# Editing a nanobody against a GGDEF domain-containing protein

The target is a GGDEF domain-containing protein from Lactococcus formosensis.

Target sequence: MSFFDIDNFKHINDHYGHSLGDYVLKEICVLIKKHLRETGENGQLFRYGGDEFFLLFRNRKGEEVRDIMELIAKQISGCVFQASSNTIKTSISVGVVEITDKVTRDQAIYRVDKHLYIAKENGKNQVYFK

Starting nanobody (both chains are numbered sequentially): QVQLVETGGGLVQAGGSLRLSCVASGGTFDIVSSGWFRQAPGKERDFVAGIMWNRPPGYYQDSVKGRFTISRDNAKNTVYLQMNSLKPEDTAVYYCKARITLPSLGGEEESVWGRGTLVTVSS

The two are predicted to dock like this:
């Protein structure tokens, strides 16, 4: 399971307006879904809040999810989001947890949220899994 | 310029307690998050505990969960780390960190670090 948000999304909304913020959010979702199709991964994307998302992978170890999300994050950070006369660059920060029989649902949610927090504190634009 | 000042470090015996404090000051700013990292000799700086300024759950490294408690006083721009049941492996320089916003930055975030406070836990 991974949990991620768009880095500096408040700044994007404040500087470019909410319409362009919504555009960037939608384009990031399009990029993720395109990546999953092209790589044959069956990840399921869920919106949790404003710019926060879960991406769930069945039958994947935590290290495999980390590697998948590192590629996705790299693609997003390398992308230029063009809207009207504006060019916008951003990235995502990602927390990863492996769901096993030894981990309750509440523990998994807490851990993935903690891992996202750590990814942001370590400088954003990265994946954290331990 | 925003500055973070840590206090409360020192020498303590194993099983003892210390309370670290970190005060943020210097101009006009809003705190997004604050927390503690530590660096033992010859090791990388590692996350200890953190808290968002606008919501309640503290986050903890697994090795300190149940022994350490992070808290904040928003009116004082202060974050605290209560460290109980201290072990020799907790010996490190503890750094306060904050993510802040400034009115002049248009919602952009800046990270600020304290100078660190030494915690030594003897057996």
């Amino acid at each position: 399971m991974s949990f991620f948000d768009i880095d500096n999304f408040k700044h994007i909304n404040d500087h470019y307006g909410h319409s362009l913020g919504d555009y960037v959010l939608k384009e990031i979702c399009v990029l993720i879904k395109k990546h999953l199709r092209e790589t044959g991964e069956n990840g399921q994307l869920f919106r949790y809040g404003g710019d926060e998302f879960f991406l769930l992978f069945r039958n994947r170890k935590g290290e495999e999810v980390r590697d998948i999300m590192e590629l996705i994050a790299k693609q997003i950070s390398g992308c230029v989001f063009q809207a009207s006369s504006n060019t916008i660059k951003t990235s995502i920060s990602v927390g990863v947890v492996e769901i096993t029989d030894k981990v309750t649902r509440d523990q998994a949610i807490y851990r993935v949220d903690k891992h996202l927090y750590i990814a942001k504190e370590n400088g954003k634009n990265q994946v954290y899994f331990k | 310029q925003v500055q973070l000042v840590e206090t409360g470090g020192g020498l303590v015996q194993a099983g003892g307690s210390l309370r670290l404090s970190c005060v943020a000051s210097g101009g006009t700013f809003d705190i997004v998050s604050s927390g503690w990292f530590r660096q033992a000799p010859g090791k990388e700086r590692d996350f200890v505990a953190g808290i968002m300024w606008n919501r309640p759950p503290g986050y903890y490294q697994d090795s300190v969960k149940g022994r350490f408690t992070i808290s904040r006083d928003n009116a004082k721009n202060t974050v605290y780390l209560q460290m109980n049941s201290l072990k020799p492996e907790d010996t490190a320089v503890y750094y306060c960190k904050a993510r802040i916003t400034l009115p002049s930055l248009g919602g952009e975030e800046e990270s600020v670090w304290g100078r660190g406070t030494l915690v030594t836990v003897s057996s």

All structures and effects on binding here are computed predictions, not measurements.

## The CDR3 and CDR2 contacts

Q: How does E108H with E109V look for the starting binder's predicted binding?

A: Very poor; predicted binding deteriorates sharply. In CDR3, E108 rests against target H11 and E109 forms a salt bridge with target K124. Valine cannot keep that charge pair, which may contribute, but the variant cannot be placed reliably on the target. The starting design remains the running best.

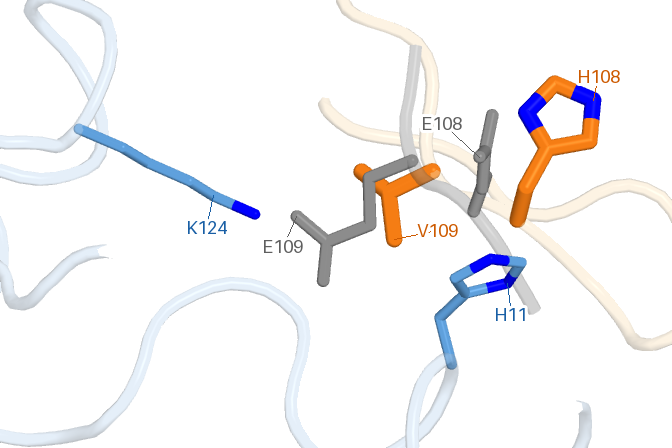
E108H and E109V, laid onto the earlier pose near target H11 and K124, with old side chains gray, new ones orange and target residues blue. Throughout, dashed lines are the polar contacts of just the one model drawn; the discussion ignores those that don't recur across predictions.

Q: True or false: M52F with Y59E would boost predicted affinity.

A: False; predicted affinity falls steeply. In CDR2, M52 touches target Y117, while Y59 lies across target Y110, D113, K114 and Y117 and hydrogen-bonds to D113. The variant's pose is uncertain, but glutamate plausibly sacrifices hydrophobic surface and brings a negative charge near D113.

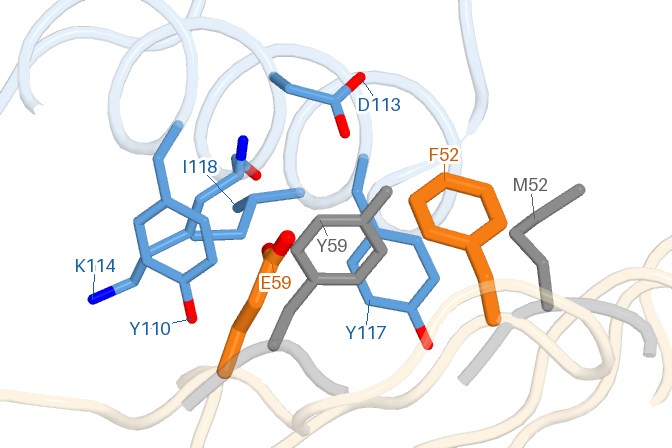
Y59E and M52F with target Y110, D113, K114 and Y117.

Q: Is predicted binding preserved in the G50V and G106T variant?

A: No, it is greatly reduced. G50 in CDR2 grazes target Y117, and the backbone of G106 in CDR3 hydrogen-bonds to target H11. Branched side chains could crowd these sites or restrict the backbone, though no dependable pose emerges to show it.

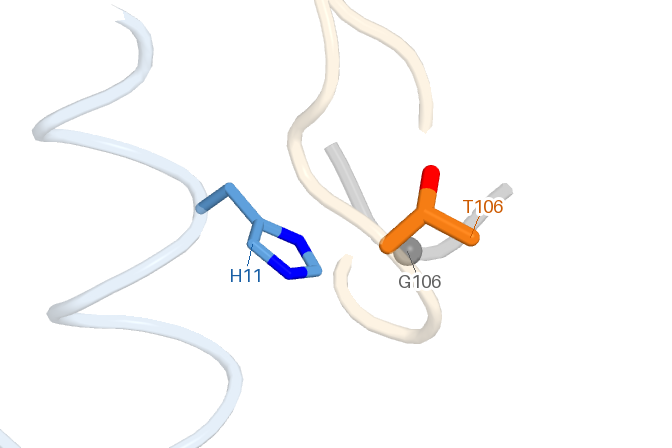
G106T beside target H11.

Q: Suppose G50D and R55Y were present. Would the model expect a poorer binder?

A: Yes, a much poorer one. R55 in CDR2 forms a salt bridge with target D113, which tyrosine cannot do. The other edit puts an acid where glycine skims target Y117. Either could be costly, and the variant's placement is unresolved.

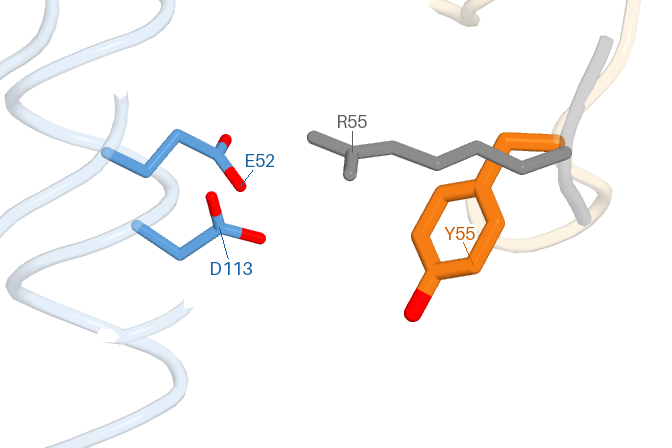
R55Y, laid onto the earlier pose, with target E52 and D113.

## Along the target helix from Y110 to E121

Q: Is the G58E and R99H variant predicted to strengthen or weaken binding?

A: It is predicted to weaken it. The backbone of G58 in CDR2 hydrogen-bonds to target Y110. R99 in CDR3 lies against target K120 and forms a salt bridge with target E121, despite the nearby positive charges of K120 and K124. Histidine, shorter and mostly neutral, is probably a poor substitute, although the new pose is unreliable.

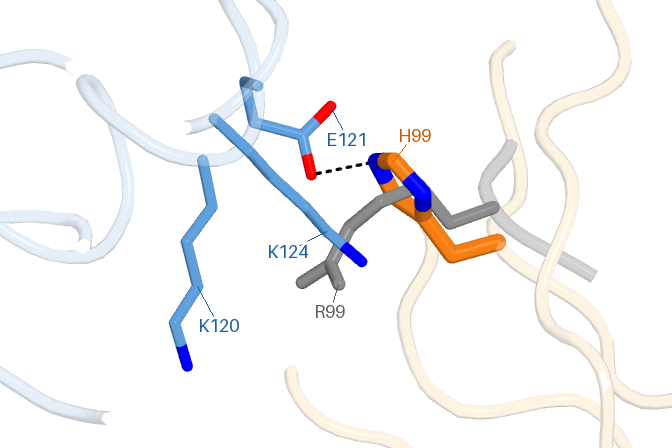
R99H with target K120, E121 and K124.

Q: If you tried G58F with R99H, what computed outcome would you anticipate?

A: A large decline, again without a trustworthy pose. The same contacts with target Y110 and E121 are at stake. Only position 58 differs from the previous variant, so alongside H99, phenylalanine appears less well tolerated there than glutamate, perhaps because of its bulk.

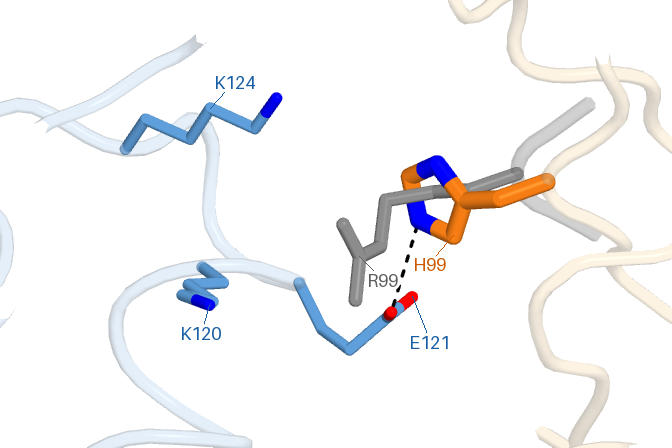
R99H beside target K120, E121 and K124.

Q: How does S33Y with L105F look for predicted binding?

A: Poor; it deteriorates greatly. S33 in CDR1 sits against target Y117 and hydrogen-bonds to target E121, while L105 in CDR3 only brushes target H11. A ring may be too large at either site, but the model finds no convincing arrangement to inspect.

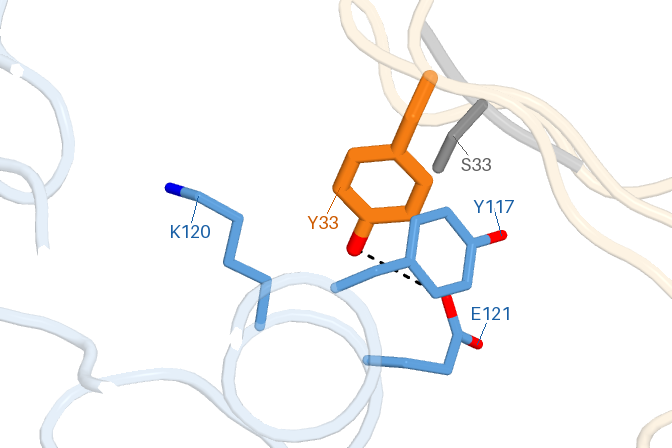
S33Y with target Y117, K120 and E121.

Q: True or false: I51E with Y59L would raise predicted affinity.

A: False; it stays about level. In CDR2, L59 still covers target Y110, D113, K114 and Y117, without tyrosine's hydrogen bond to D113. Position 51 loses its backbone hydrogen bond to Y117, and binder S33 loses contact with that ring too. Binder F37 and K65 newly touch target E121 and Y110, respectively, and may compensate. Covering this patch seems to matter more than having a hydroxyl at 59. The edits are not kept.

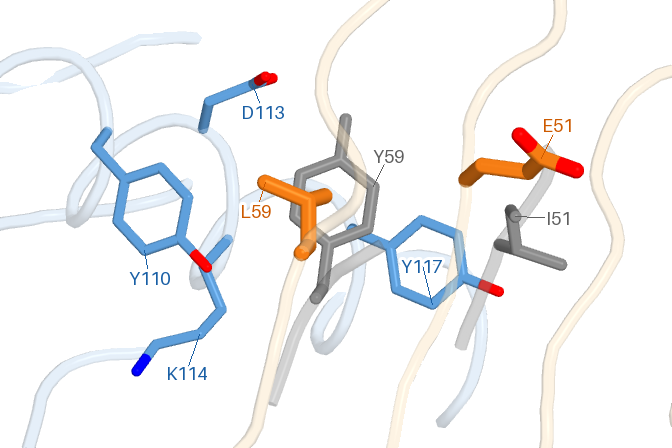
Y59L and I51E with target Y110, D113, K114 and Y117.

Q: Is predicted binding preserved with R99G and G107Q?

A: No, it is reduced. Glycine at 99 gives up the salt bridge with target E121 and holds no lasting contact. Position 107 in CDR3, formerly just skimming target H11 and D14, gains a backbone hydrogen bond to H11. That apparently cannot offset the losses, which also include binder S33's packing on target Y117 and binder G58's bond to target Y110.

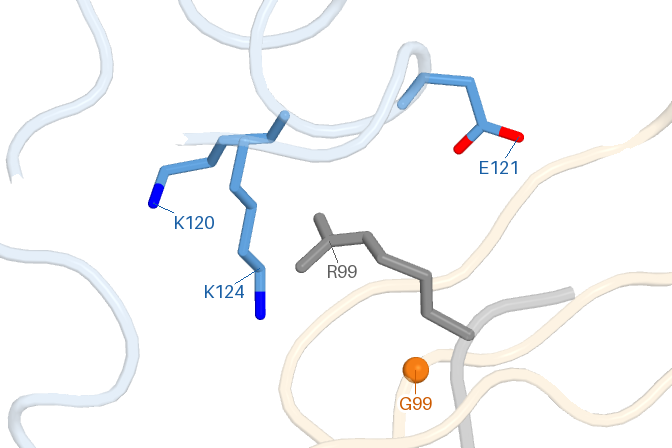
R99G with target K120, E121 and K124.

Q: Suppose R99Q and G106M were present. Would predicted binding be poorer?

A: Yes, it would. Neutral Q99 only grazes target E121 and K124, and binder S33 again stops packing against target Y117. M106 keeps the backbone bond to target H11 and adds contact with target D14, so that bond does not require glycine. The missing salt bridge is the likelier cost.

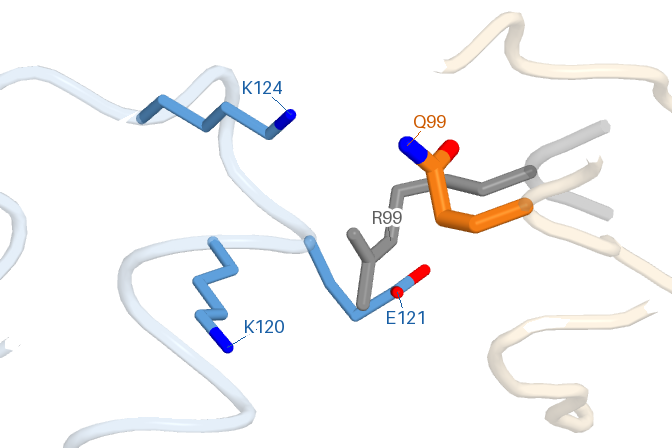
R99Q with target K120, E121 and K124.

Q: Is the R99P and E109L variant predicted to strengthen or weaken binding?

A: It is predicted to weaken it greatly. These edits remove the charges behind CDR3's salt bridges with target E121 and K124, and proline may also distort the loop. With no credible pose, these remain inferences.

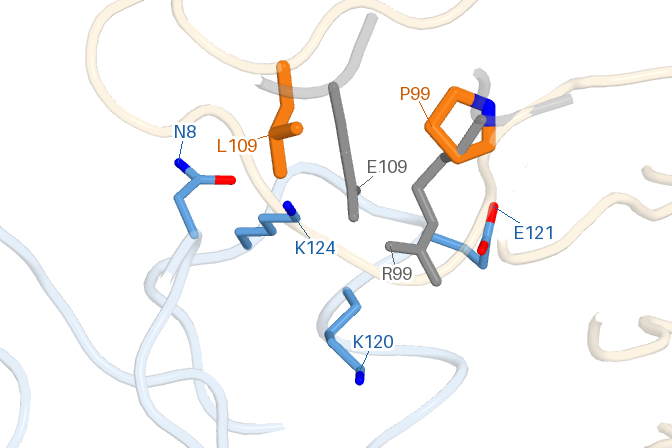
R99P and E109L, laid onto the earlier pose, with target N8, K120, E121 and K124.

Q: If you tried S33N with R99M, what would you expect of predicted binding?

A: A decline. Both original residues make polar contacts with target E121. Methionine offers much of arginine's length without its charge, and asparagine is bulkier than serine beside target Y117. The pose is uncertain, but the result fits a need for positive charge at 99. The starting design is still the running best.

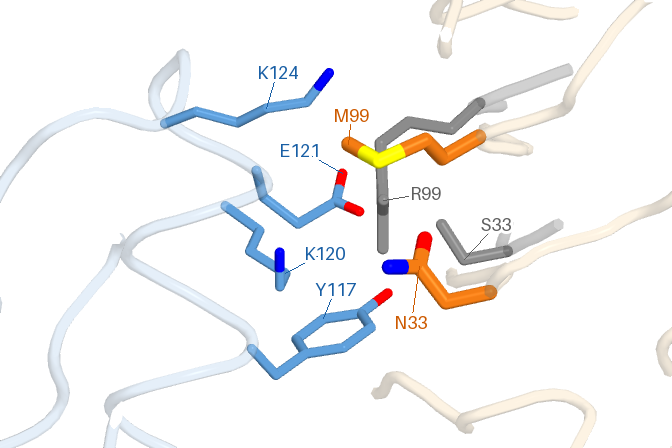
R99M and S33N with target Y117, K120, E121 and K124.

## Around target D113 and H11

Q: How does S33A with M52R look for predicted binding?

A: Promising: it improves. A33 stays against target Y117 but gives up serine's hydrogen bond to target E121. R52 keeps methionine's contact with Y117 and adds a salt bridge with target D113. Arginine seems suited here because its long chain can lie along the ring while its charged tip reaches the acid. Binder R99 is also no longer close to the like charge of target K120. Neither edit is tested alone, and both enter the new running best.

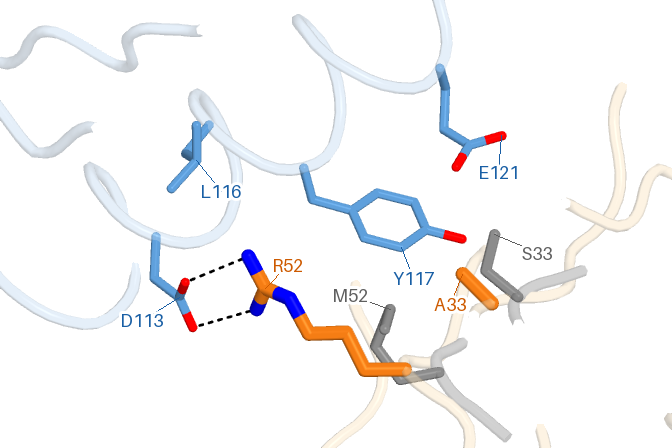
S33A and M52R with target D113, L116, Y117 and E121.

Q: True or false: adding P57Y and E108L would boost predicted affinity.

A: True, it goes up. P57 in CDR2 has no stable contact, whereas Y57 lies against target Y110 and hydrogen-bonds to target D113, using both ring and hydroxyl. L108 extends its position's packing from target H11 to N8 as well.

Elsewhere, binder R52 gains a salt bridge with target E52, binder T101 meets target K10, and the backbone of binder E109 bonds to target N8. These gains apparently outweigh the loss of binder F47's contact with target I118, binder I51's backbone bond to target Y117 and binder D62's salt bridge with target K114. The credit belongs to the pair, and both edits join the running best.

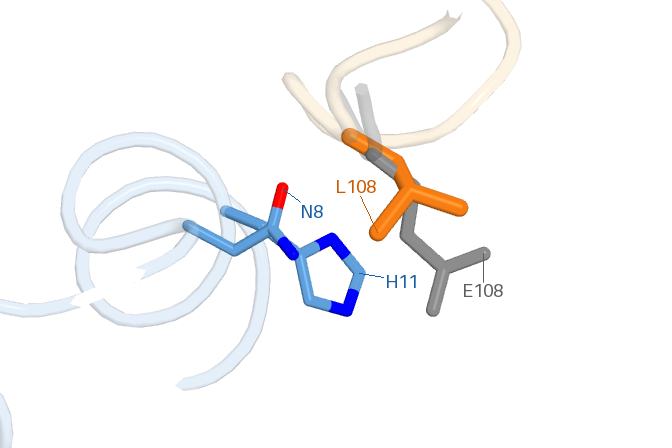
E108L with target N8 and H11.

## CDR3 and its surroundings

Q: Is predicted binding preserved when R99L and L105F are added?

A: No, it drops sharply. L99 loses arginine's packing on target K120 and salt bridge with target E121, and merely brushes target K124. In the running best, the backbone of L105 hydrogen-bonds to target H11, whereas F105 hardly reaches it. Both losses probably contribute.

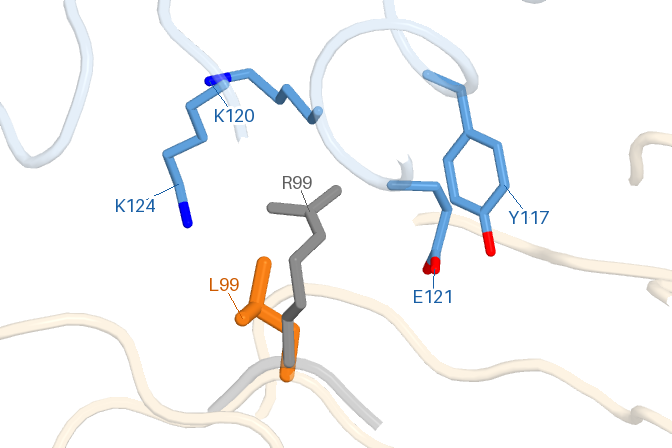
R99L with target Y117, K120, E121 and K124.

Q: Suppose the binder carried S104E and E110V. Would it be predicted to bind more poorly?

A: No, about as well as before. Neither CDR3 position has a persistent target contact before or after, which probably explains the tolerance. Binder K97 gains packing on target E121, while binder L108 and E109 lose theirs on target N8 and K124, respectively. The running best is unchanged.

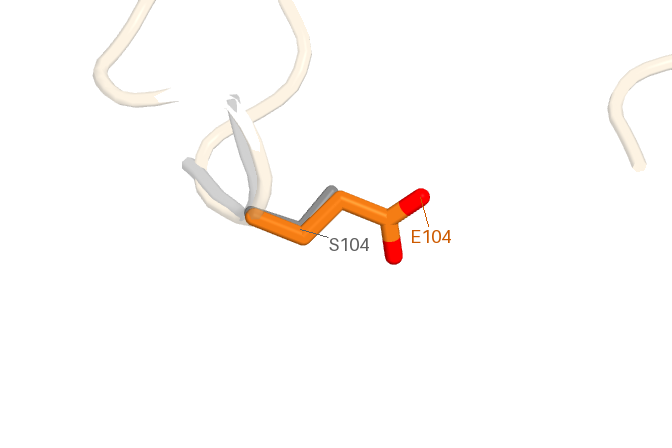
S104E, with no target residue close enough to draw.

Q: Is the L105V and L108K variant predicted to strengthen or weaken binding?

A: Neither; predicted binding stays about the same. V105 loses the backbone bond to target H11, and K108 touches H11 but no longer target N8. Binder K97 again gains packing on target E121, and binder E109 loses its packing on target K124. This edge of the interface appears fairly forgiving. The edits are not carried forward.

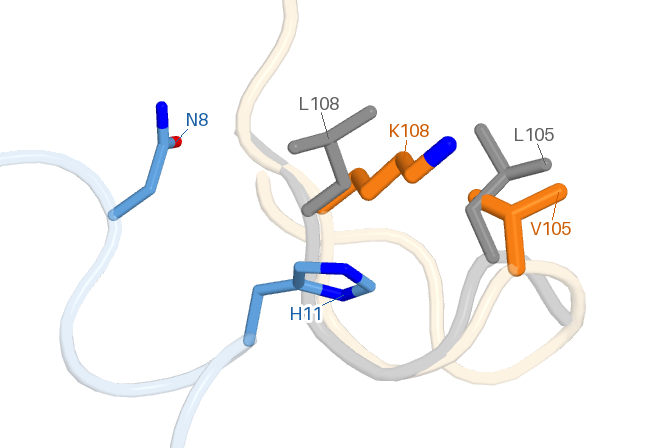
L108K and L105V with target N8 and H11.

Q: If you tried S34P with T101Q, what predicted outcome would you anticipate?

A: A decline. P34 in CDR1 retains the backbone hydrogen bond to target Y117, and Q101 in CDR3 still rests on target K10. The contacts do not explain the result, though proline might strain the nanobody's backbone.

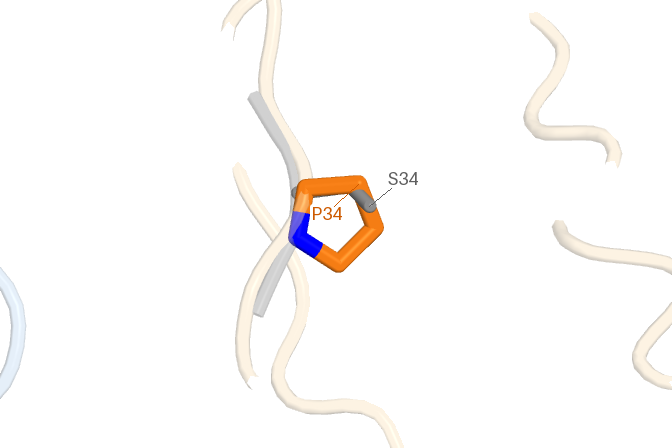
S34P, with no target residue close enough to draw.

## What this target wants

The overall best design carries S33A, M52R, P57Y and E108L. It is predicted to bind far better than the start, with a confidently modelled interface.

Final sequence: QVQLVETGGGLVQAGGSLRLSCVASGGTFDIVASGWFRQAPGKERDFVAGIRWNRPYGYYQDSVKGRFTISRDNAKNTVYLQMNSLKPEDTAVYYCKARITLPSLGGLEESVWGRGTLVTVSS

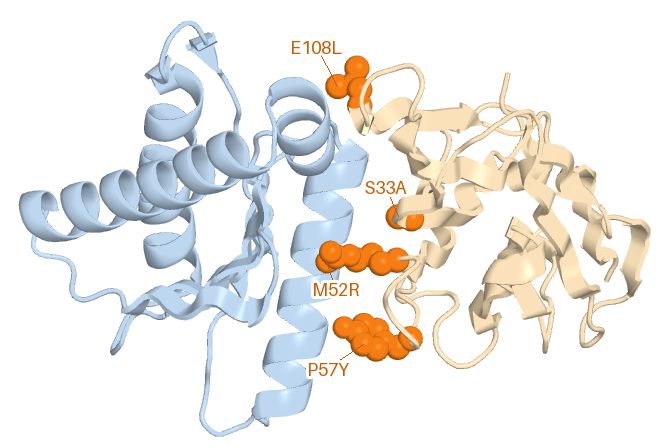
The final complex, with the target pale blue, the binder pale orange and the side chains that differ from the start as orange spheres.

Every variant changes two residues, so preferences at single positions are inferred. The predictions favor covering the target helix face formed by Y110, D113, K114 and Y117. Binder Y57 and Y59 supply rings and hydrogen bonds there, although leucine at 59 is tolerated alongside I51E. Framework F47 and backbone bonds from binder 34, 58 and 60 support this patch.

They also favor matching charges: arginines at binder 52 and 55 for target E52 and D113, binder K97 and R99 for target E121, and binder E109 for target K124. R99 has the strongest support, since every variant replacing it is predicted to bind worse. Near target N8 and H11, the best design uses L108 and backbone bonds from CDR3, with some room for variation.

The predictions favor keeping binder 33 and 50 small and retaining glycine at 58. They argue against removing the salt-bridging charges, and suggest caution with an acid at 59, phenylalanine at 105 and proline at 34.